Client: The target is Immunity protein 8 from Paenibacillaceae, or possibly one domain of it: MLIHKKEDYILIKPSLKFLGVAFPPDSDDDFWVVLSAEIGEEGSKGVDVFYFNLTTPKRLMYVLQNQKAVFKRGLIIVDKYDYETAKKIIQDIILECKGETWHEVRSNIMKYCMSEYGD

The starting binder is a nanobody: EVQLVESGGGLVQAGGSLRLSCAASGFRVFVLVMDWYRQAPGKQRVVVASIDDDGDTDYSNSVKGRFTISRDNAKNTVYLQMNSLKPEDTAVYYCAAGPYGSPPGDPNYWGQGTQVTVSS

Here is the predicted structure of the unmutated complex.
């Protein structure tokens, strides 16, 4: 007897529990901030902390005047600062990061950002 | 609340060494640009060393080859190893923090400073 249905195993779904801003933006359209995302299993209390970079074209062009390239994991570029927009973007990203274990989910999330302790 | 606390300053003879520490709380040092500044008597505060979130370091010409910035992520602490000290290195040393891409000389947070005095 062979079972072929995908619903035969359950995927852990990550949920954004809290999004913080360590350094508030200095203007609506010229900033670079670090967002701290508390992400855990949907329906559970525990969280891991992940870090995203949020910037605007003005700030990014300023940085590129001083260096040849920018490479940052978890770099989100927006036209202006809007906390609810940033929250929605991160929620949408992590919805693609389901896995069979929390370790797998965490590894998928880290393709887009940094974590406090890595892998 | 972000806090930066420097320690390790003191009086040292020329040619000697000191190691400054900057203990951070309220944020993780590995996600930020961390700087050491110094302010000599009657002078403006200037950056001497930086370490960014990728671990890339940069130094002023006056300290390059003698000072080394490093960090310990487990202790959430940044260090400045100062070797071959000169009387000209006498200053208050400040730890500073800001996000990547911040304008030079404008970090978001500063420590209270630690005095380094180099005698001849």
């Amino acid at each position: 007897m062979l079972i072929h249905k995908k619903e035969d195993y359950i995927l852990i779904k990550p949920s954004l529990k809290f999004l913080g801003v360590a350094f508030p933006p200095d203007s609506d359209d010229d900033f670079w901030v670090v967002l701290s995302a508390e992400i855990g299993e949907e329906g559970s209390k525990g969280v891991d902390v992940f870090y995203f970079n949020l910037t605007t074209p003005k700030r990014l062009m300023y940085v590129l005047q001083n260096q040849k390239a920018v490479f940052k994991r978890g770099l989100i570029i927006v036209d202006k600062y809007d906390y609810e927009t940033a929250k929605k973007i991160i929620q949408d990203i992590i919805l693609e990061c389901k896995g069979e274990t929390w370790h797998e989910v965490r590894s998928n999330i880290m393709k887009y950002c940094m974590s406090e302790y890595g892998d | 609340e972000v806090q930066l606390v420097e320690s390790g300053g003191g009086l040292v003879q020329a040619g000697g060494s000191l190691r400054l520490s900057c203990a951070a709380s309220g944020f993780r040092v590995f996600v930020l640009v961390m700087d050491w500044y110094r302010q000599a008597p009657g002078k403006q505060r200037v950056v001497v060393a930086s370490i960014d979130d990728d671990g890339d370091t940069d130094y002023s010409n006056s300290v390059k080859g003698r000072f080394t910035i490093s960090r310990d992520n487990a202790k959430n602490t940044v260090y400045l190893q100062m070797n071959s000290l000169k009387p000209e290195d006498t200053a208050v040393y400040y730890c500073a923090a800001g996000p990547y891409g911040s304008p030079p000389g404008d970090p978001n947070y500063w420590g209270q400073g630690t005095q380094v005095t180099v005698s001849s």

What is the site like?

Consultant: The target's strands present Trp32, Val34, Ser36 and Tyr51, its loops add Phe23, Lys72, Met114 and Glu116, and Arg59, Tyr62 and Val63 are helical. Numbering is sequential along each chain, with no antibody scheme. The structures are modeled, so read every binding effect as a prediction rather than a measurement.

Client: Call the best design so far the template. If the D54K design were built, would it beat the template at binding?

Consultant: Probably not; they are predicted to be about even. Asp54, in the binder's CDR2, forms a salt bridge with target Lys72. Lysine finds no stable partner there, so that bridge appears dispensable.

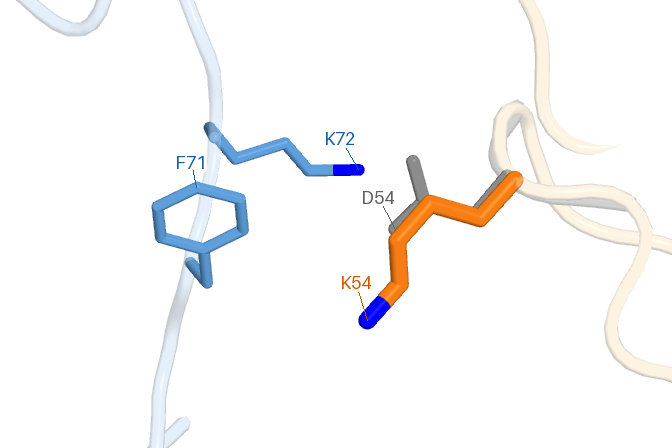
D54K is shown with the old side chain gray, the new one orange, and target Phe71 and Lys72 blue. These views use one predicted model apiece and draw its polar contacts as dashes; the text counts only contacts that most of the models share.

Client: Could you check whether Y100T gives the target a stronger partner?

Consultant: No, a roughly equivalent one, by prediction. In CDR3, Tyr100 lies against target Trp32 and Lys72 and hydrogen-bonds to Gln67. Threonine keeps only Trp32. Binder Phe27 meanwhile gains contacts, which may compensate.

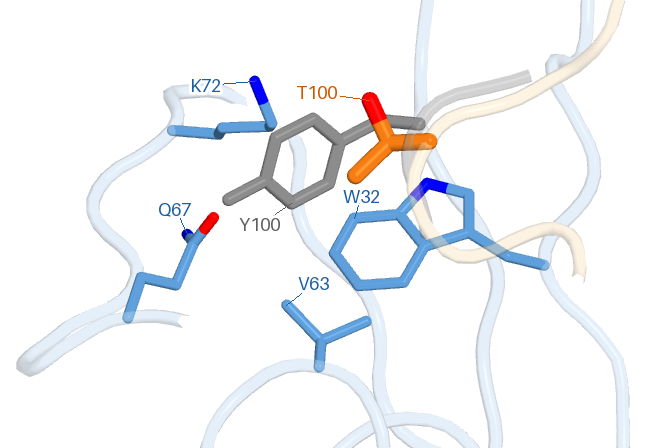
Y100T is shown with target Trp32, Val63, Gln67 and Lys72.

Client: Would F30G disrupt binding?

Consultant: No, modeled binding looks undisturbed. Phe30, in CDR1, rests on target Tyr51, Met114, Ser115 and Glu116, whereas glycine only grazes Met114. A new hydrogen bond from binder Arg28 to the target's Glu116 backbone may offset the missing ring.

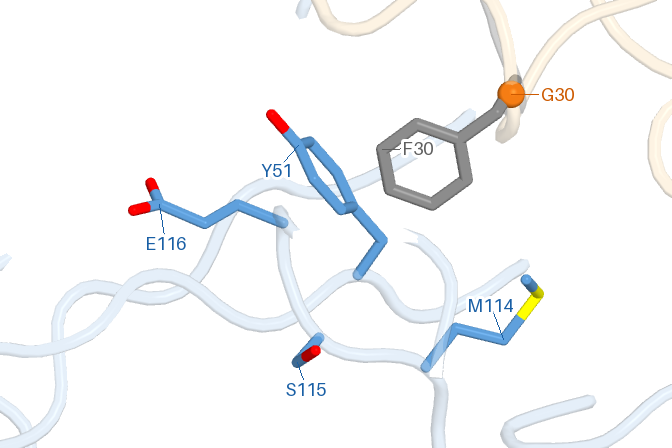
F30G is shown with target Tyr51, Met114, Ser115 and Glu116.

Client: Which direction does binding move with V31L and Y100W?

Consultant: Downward, in the prediction. Val31, in CDR1, sits against target Val34 and Tyr51, and binder Tyr100 against target Trp32 and Lys72. With both enlarged, the nanobody has no reliable placement. Crowding is plausible, but neither change can be singled out.

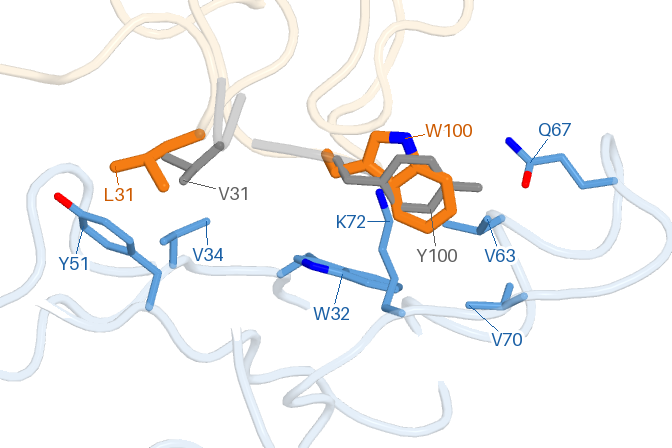
V31L and Y100W are shown with target Trp32, Val34, Tyr51 and Lys72.

Client: Is the effect of D54F on affinity positive, negative or null?

Consultant: Essentially null, as computed. The salt bridge gives way to a ring lying on target Phe71 and Lys72, so this CDR2 position seems to accept either chemistry.

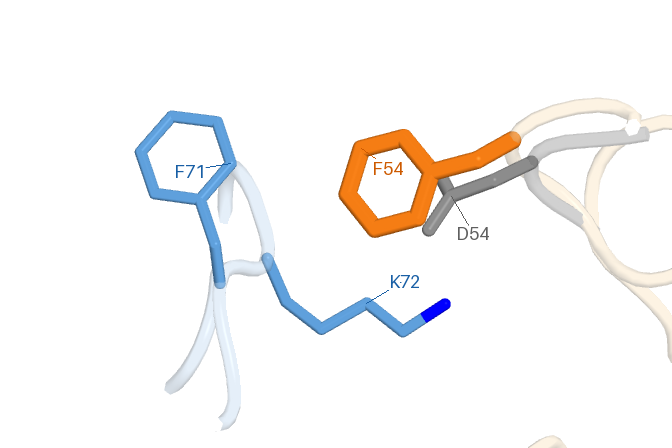
D54F is shown with target Phe71 and Lys72.

Client: Does the design with R28Q and P99D hold the target more tightly?

Consultant: Seemingly not; its predicted grip loosens. Arg28, in CDR1, touches target Tyr51 and forms a salt bridge with Glu116, while Pro99, in CDR3, meets target Phe23 and Trp32. The new design cannot be placed with confidence. Losing the bridge or putting a carboxylate beside those rings could be responsible.

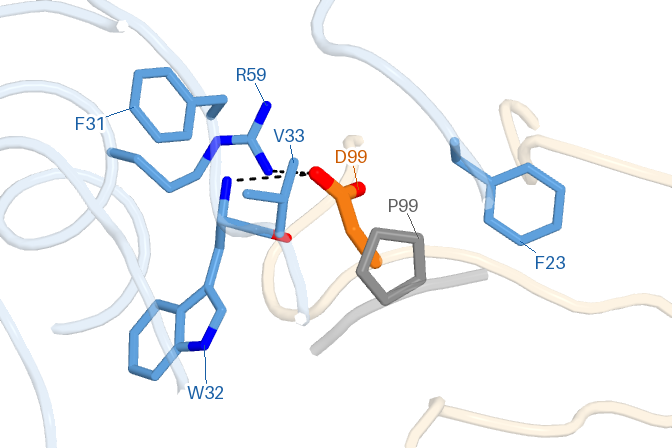
P99D is shown with target Phe23, Trp32 and Arg59.

Client: Assuming P99I were built, would it beat the template?

Consultant: Probably not; it is expected to fall short. Isoleucine meets target Phe23 and Trp32 just as proline does, so the contacts don't explain the drop.

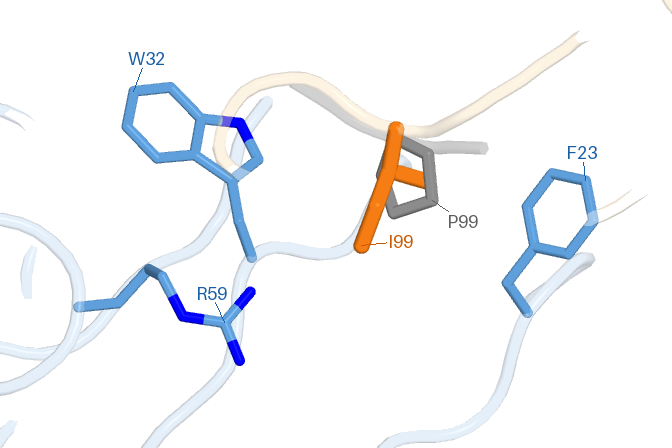
P99I is shown with target Phe23, Trp32 and Arg59.

Client: Does R28K give the target a stronger partner?

Consultant: No, a comparable one in the model. Lysine stays against target Tyr51 but lets go of Glu116, suggesting that this salt bridge also contributes little.

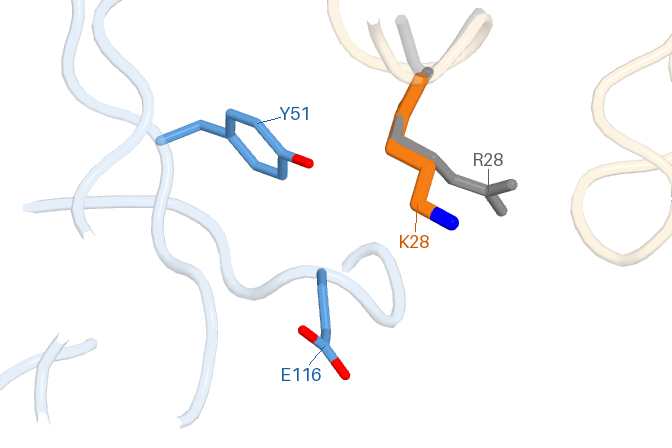
R28K is shown with target Tyr51 and Glu116.

Client: Would V31Y disrupt binding?

Consultant: Yes, binding is predicted to suffer. Valine nestles against target Val34 and Tyr51, but with tyrosine no dependable arrangement emerges. Together with the earlier design carrying leucine here, that suggests limited room.

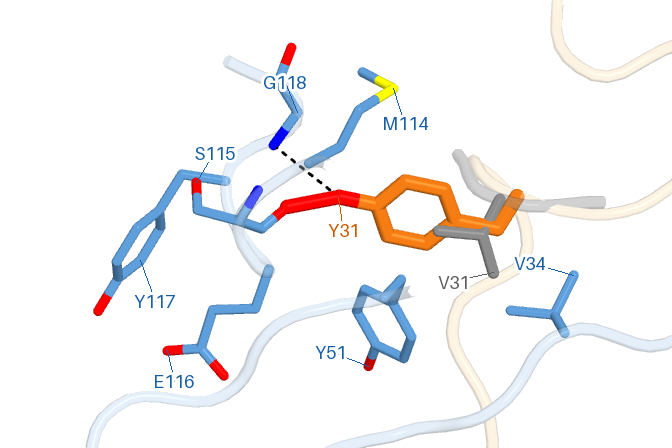
V31Y is shown with target Val34, Tyr51 and Met114.

Client: Which way does binding move with Y109V?

Consultant: Upward, by prediction, and this design becomes the template. At the end of CDR3, valine keeps tyrosine's contact with target Phe23. Binder Val2 now reaches that ring too, and binder Phe27 settles on target Ala22 and Val34. The smaller side chain may let its neighbors approach.

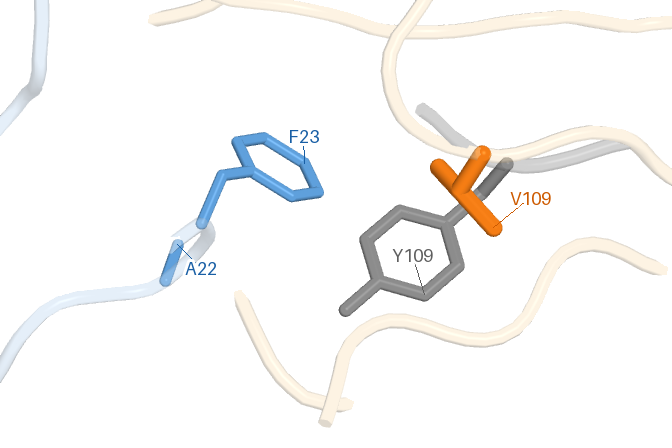
Y109V is shown with target Ala22 and Phe23.

Client: Is G101L positive, negative or null for affinity?

Consultant: Negative, as computed. The backbone of Gly101, in CDR3, hydrogen-bonds to target Arg59. Leucine trades that bond for contact with target Trp32 and Val63, while binder Phe27 shifts from target Ala22, Val34 and Ser36 toward Phe23. The added packing may come at the expense of fit elsewhere.

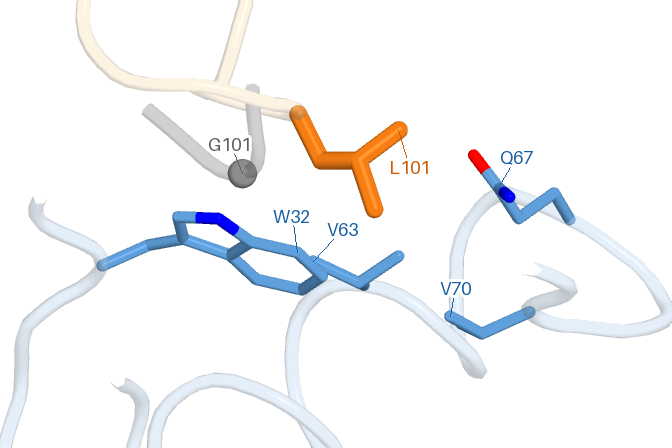
G101L is shown with target Trp32, Val63, Gln67 and Val70.

Client: Does the D54E design hold on more tightly?

Consultant: Seemingly not; its modeled grip stays similar. The longer glutamate loses the salt bridge and only brushes target Phe71 and Lys72, again pointing to a tolerant position.

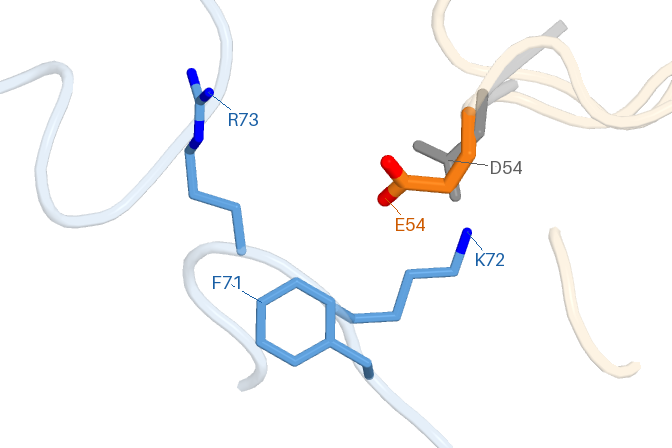
D54E is shown with target Phe71, Lys72 and Arg73.

Client: If G98D were built, would it outdo the template?

Consultant: Probably not; the prediction has it falling short. Gly98, in CDR3, skims target Phe23. Aspartate finds no lasting partner, and binder Phe27 loses target Ala22, Val34 and Ser36. An unpaired charge here may unsettle the loops.

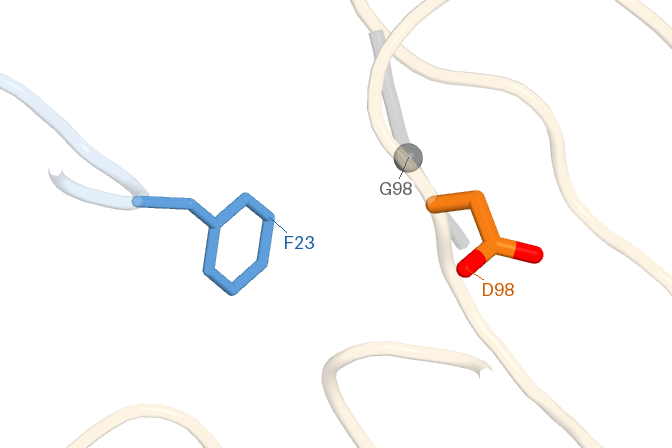
G98D is shown with target Phe23.

Client: Could you check whether F30Y with G98M makes a stronger partner?

Consultant: No, an equivalent one is expected. Binder Tyr30 gives up target Tyr51 but hydrogen-bonds to the target backbone from Ser115 through Gly118, while binder Met98 makes no consistent contact. Either the new bonds add little or the changes cancel out.

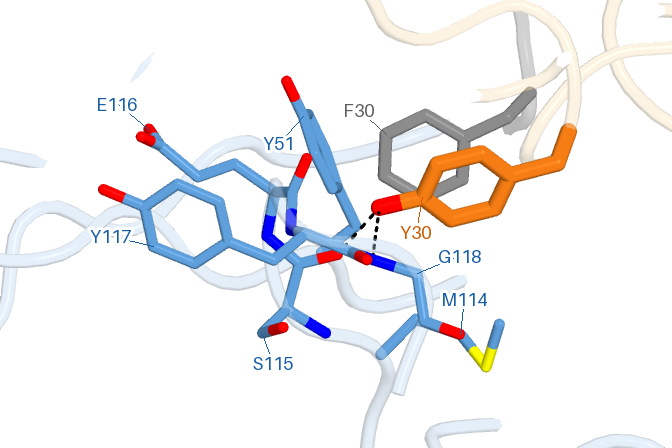
F30Y is shown with target Tyr51 and Met114 through Gly118.

Client: Would R28K disrupt binding now that the template carries Y109V?

Consultant: No, predicted binding looks undisturbed. As before, arginine touches target Tyr51 and Glu116, and lysine keeps just Tyr51.

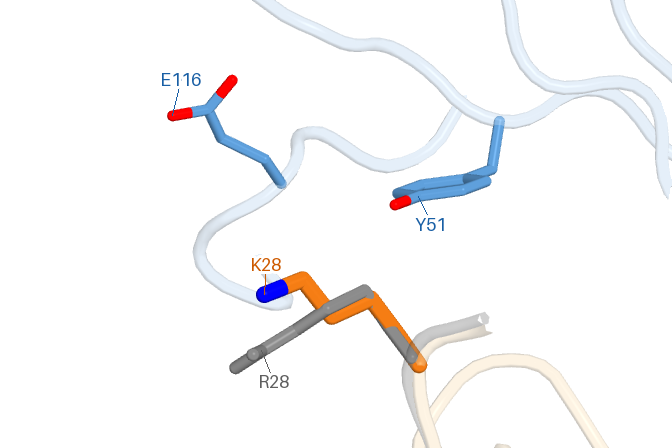
R28K is shown with target Tyr51 and Glu116.

Client: Which direction does binding take with F27Y and D53Q?

Consultant: Upward in the model, so both join the template. In CDR1, Tyr27 retains phenylalanine's packing on target Ala22, Val34, Ser36 and Tyr51, and adds hydrogen bonds to Ser36 and the Ala22 backbone. A hydroxyl-bearing ring suits such a partly polar patch. In CDR2, Gln53 replaces a salt bridge to target Lys72 with hydrogen bonds to target Asn53 and Lys72. Either change, or both, could account for the gain.

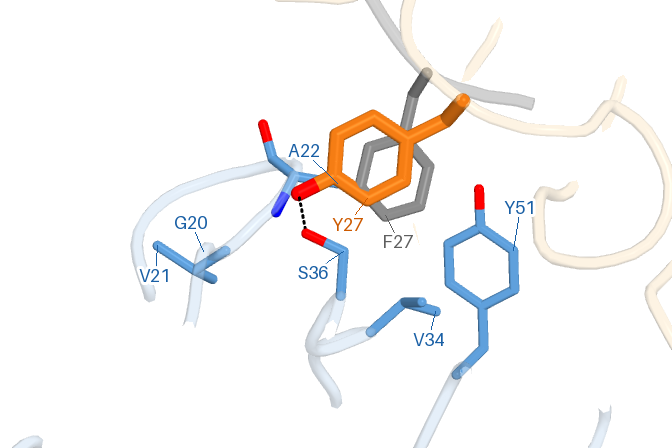
F27Y is shown with target Ala22, Val34, Ser36 and Tyr51.

Client: Is the effect of P99N positive, negative or null?

Consultant: Positive, by a large predicted margin, making this the template. Binder Pro99 by now rests only on target Phe23. Asparagine keeps that contact, recovers target Trp32 and hydrogen-bonds to its backbone, while binder Ala97 also reaches Phe23. The neutral amide may be the reason, since it can donate a hydrogen bond, unlike the side chains of proline, isoleucine or charged aspartate.

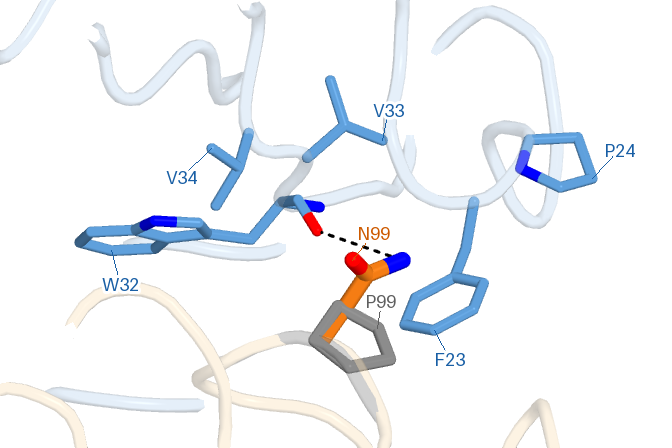
P99N is shown with target Phe23, Trp32 and Val33.

Client: Does the design with Y27F and N99A hold on more tightly?

Consultant: Seemingly not; its computed grip loosens. Without the hydroxyl, binder Phe27 loses both the hydrogen bonds and the steady packing around target Ala22 and Ser36. Binder Ala99 lacks the backbone bond and scarcely reaches target Trp32. Polar anchoring probably matters, though the loss cannot be divided between the changes.

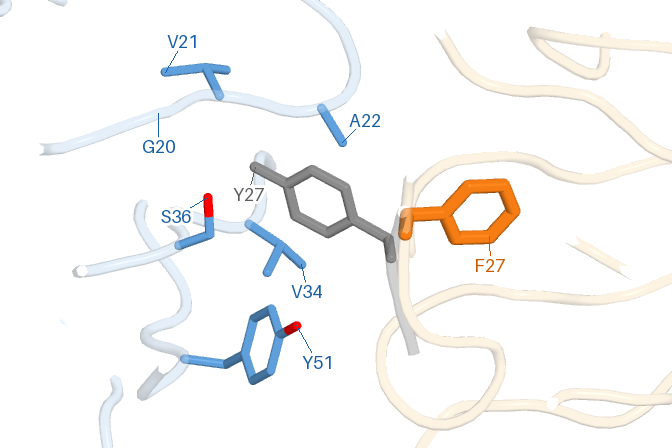
Y27F is shown with target Val21, Ala22, Val34, Ser36 and Tyr51.

Client: Which design is best overall?

Consultant: The one carrying Y109V, F27Y, D53Q and P99N. It is predicted to bind far better than the start, with a confidently modeled interface: EVQLVESGGGLVQAGGSLRLSCAASGYRVFVLVMDWYRQAPGKQRVVVASIDQDGDTDYSNSVKGRFTISRDNAKNTVYLQMNSLKPEDTAVYYCAAGNYGSPPGDPNVWGQGTQVTVSS

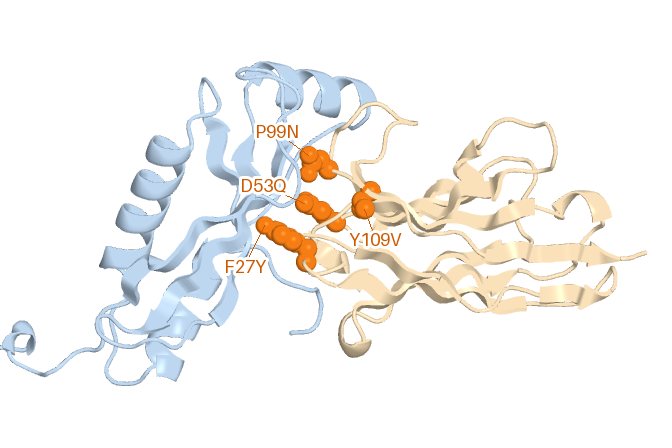
The final complex is shown with the target pale blue, the binder pale orange, and side chains that differ from the start as orange spheres.

Client: What does this target want from a binder?

Consultant: The predictions favor close packing combined with neutral hydrogen-bonding groups. The clearest cases are binder Asn99, bonded to the target's Trp32 backbone, and compact Val109 in the cluster around target Phe23. They also favor, as a pair, binder Tyr27 at target Ala22 and Ser36, and binder Gln53 at target Asn53 and Lys72.

On the binder, they favor keeping Val31 small and Gly101 as glycine, and avoiding aspartate at 98 or isoleucine at 99. Positions 28, 30, 54 and 100 each tolerate some substitution, and the salt bridges from 28 and 54 add little to predicted binding.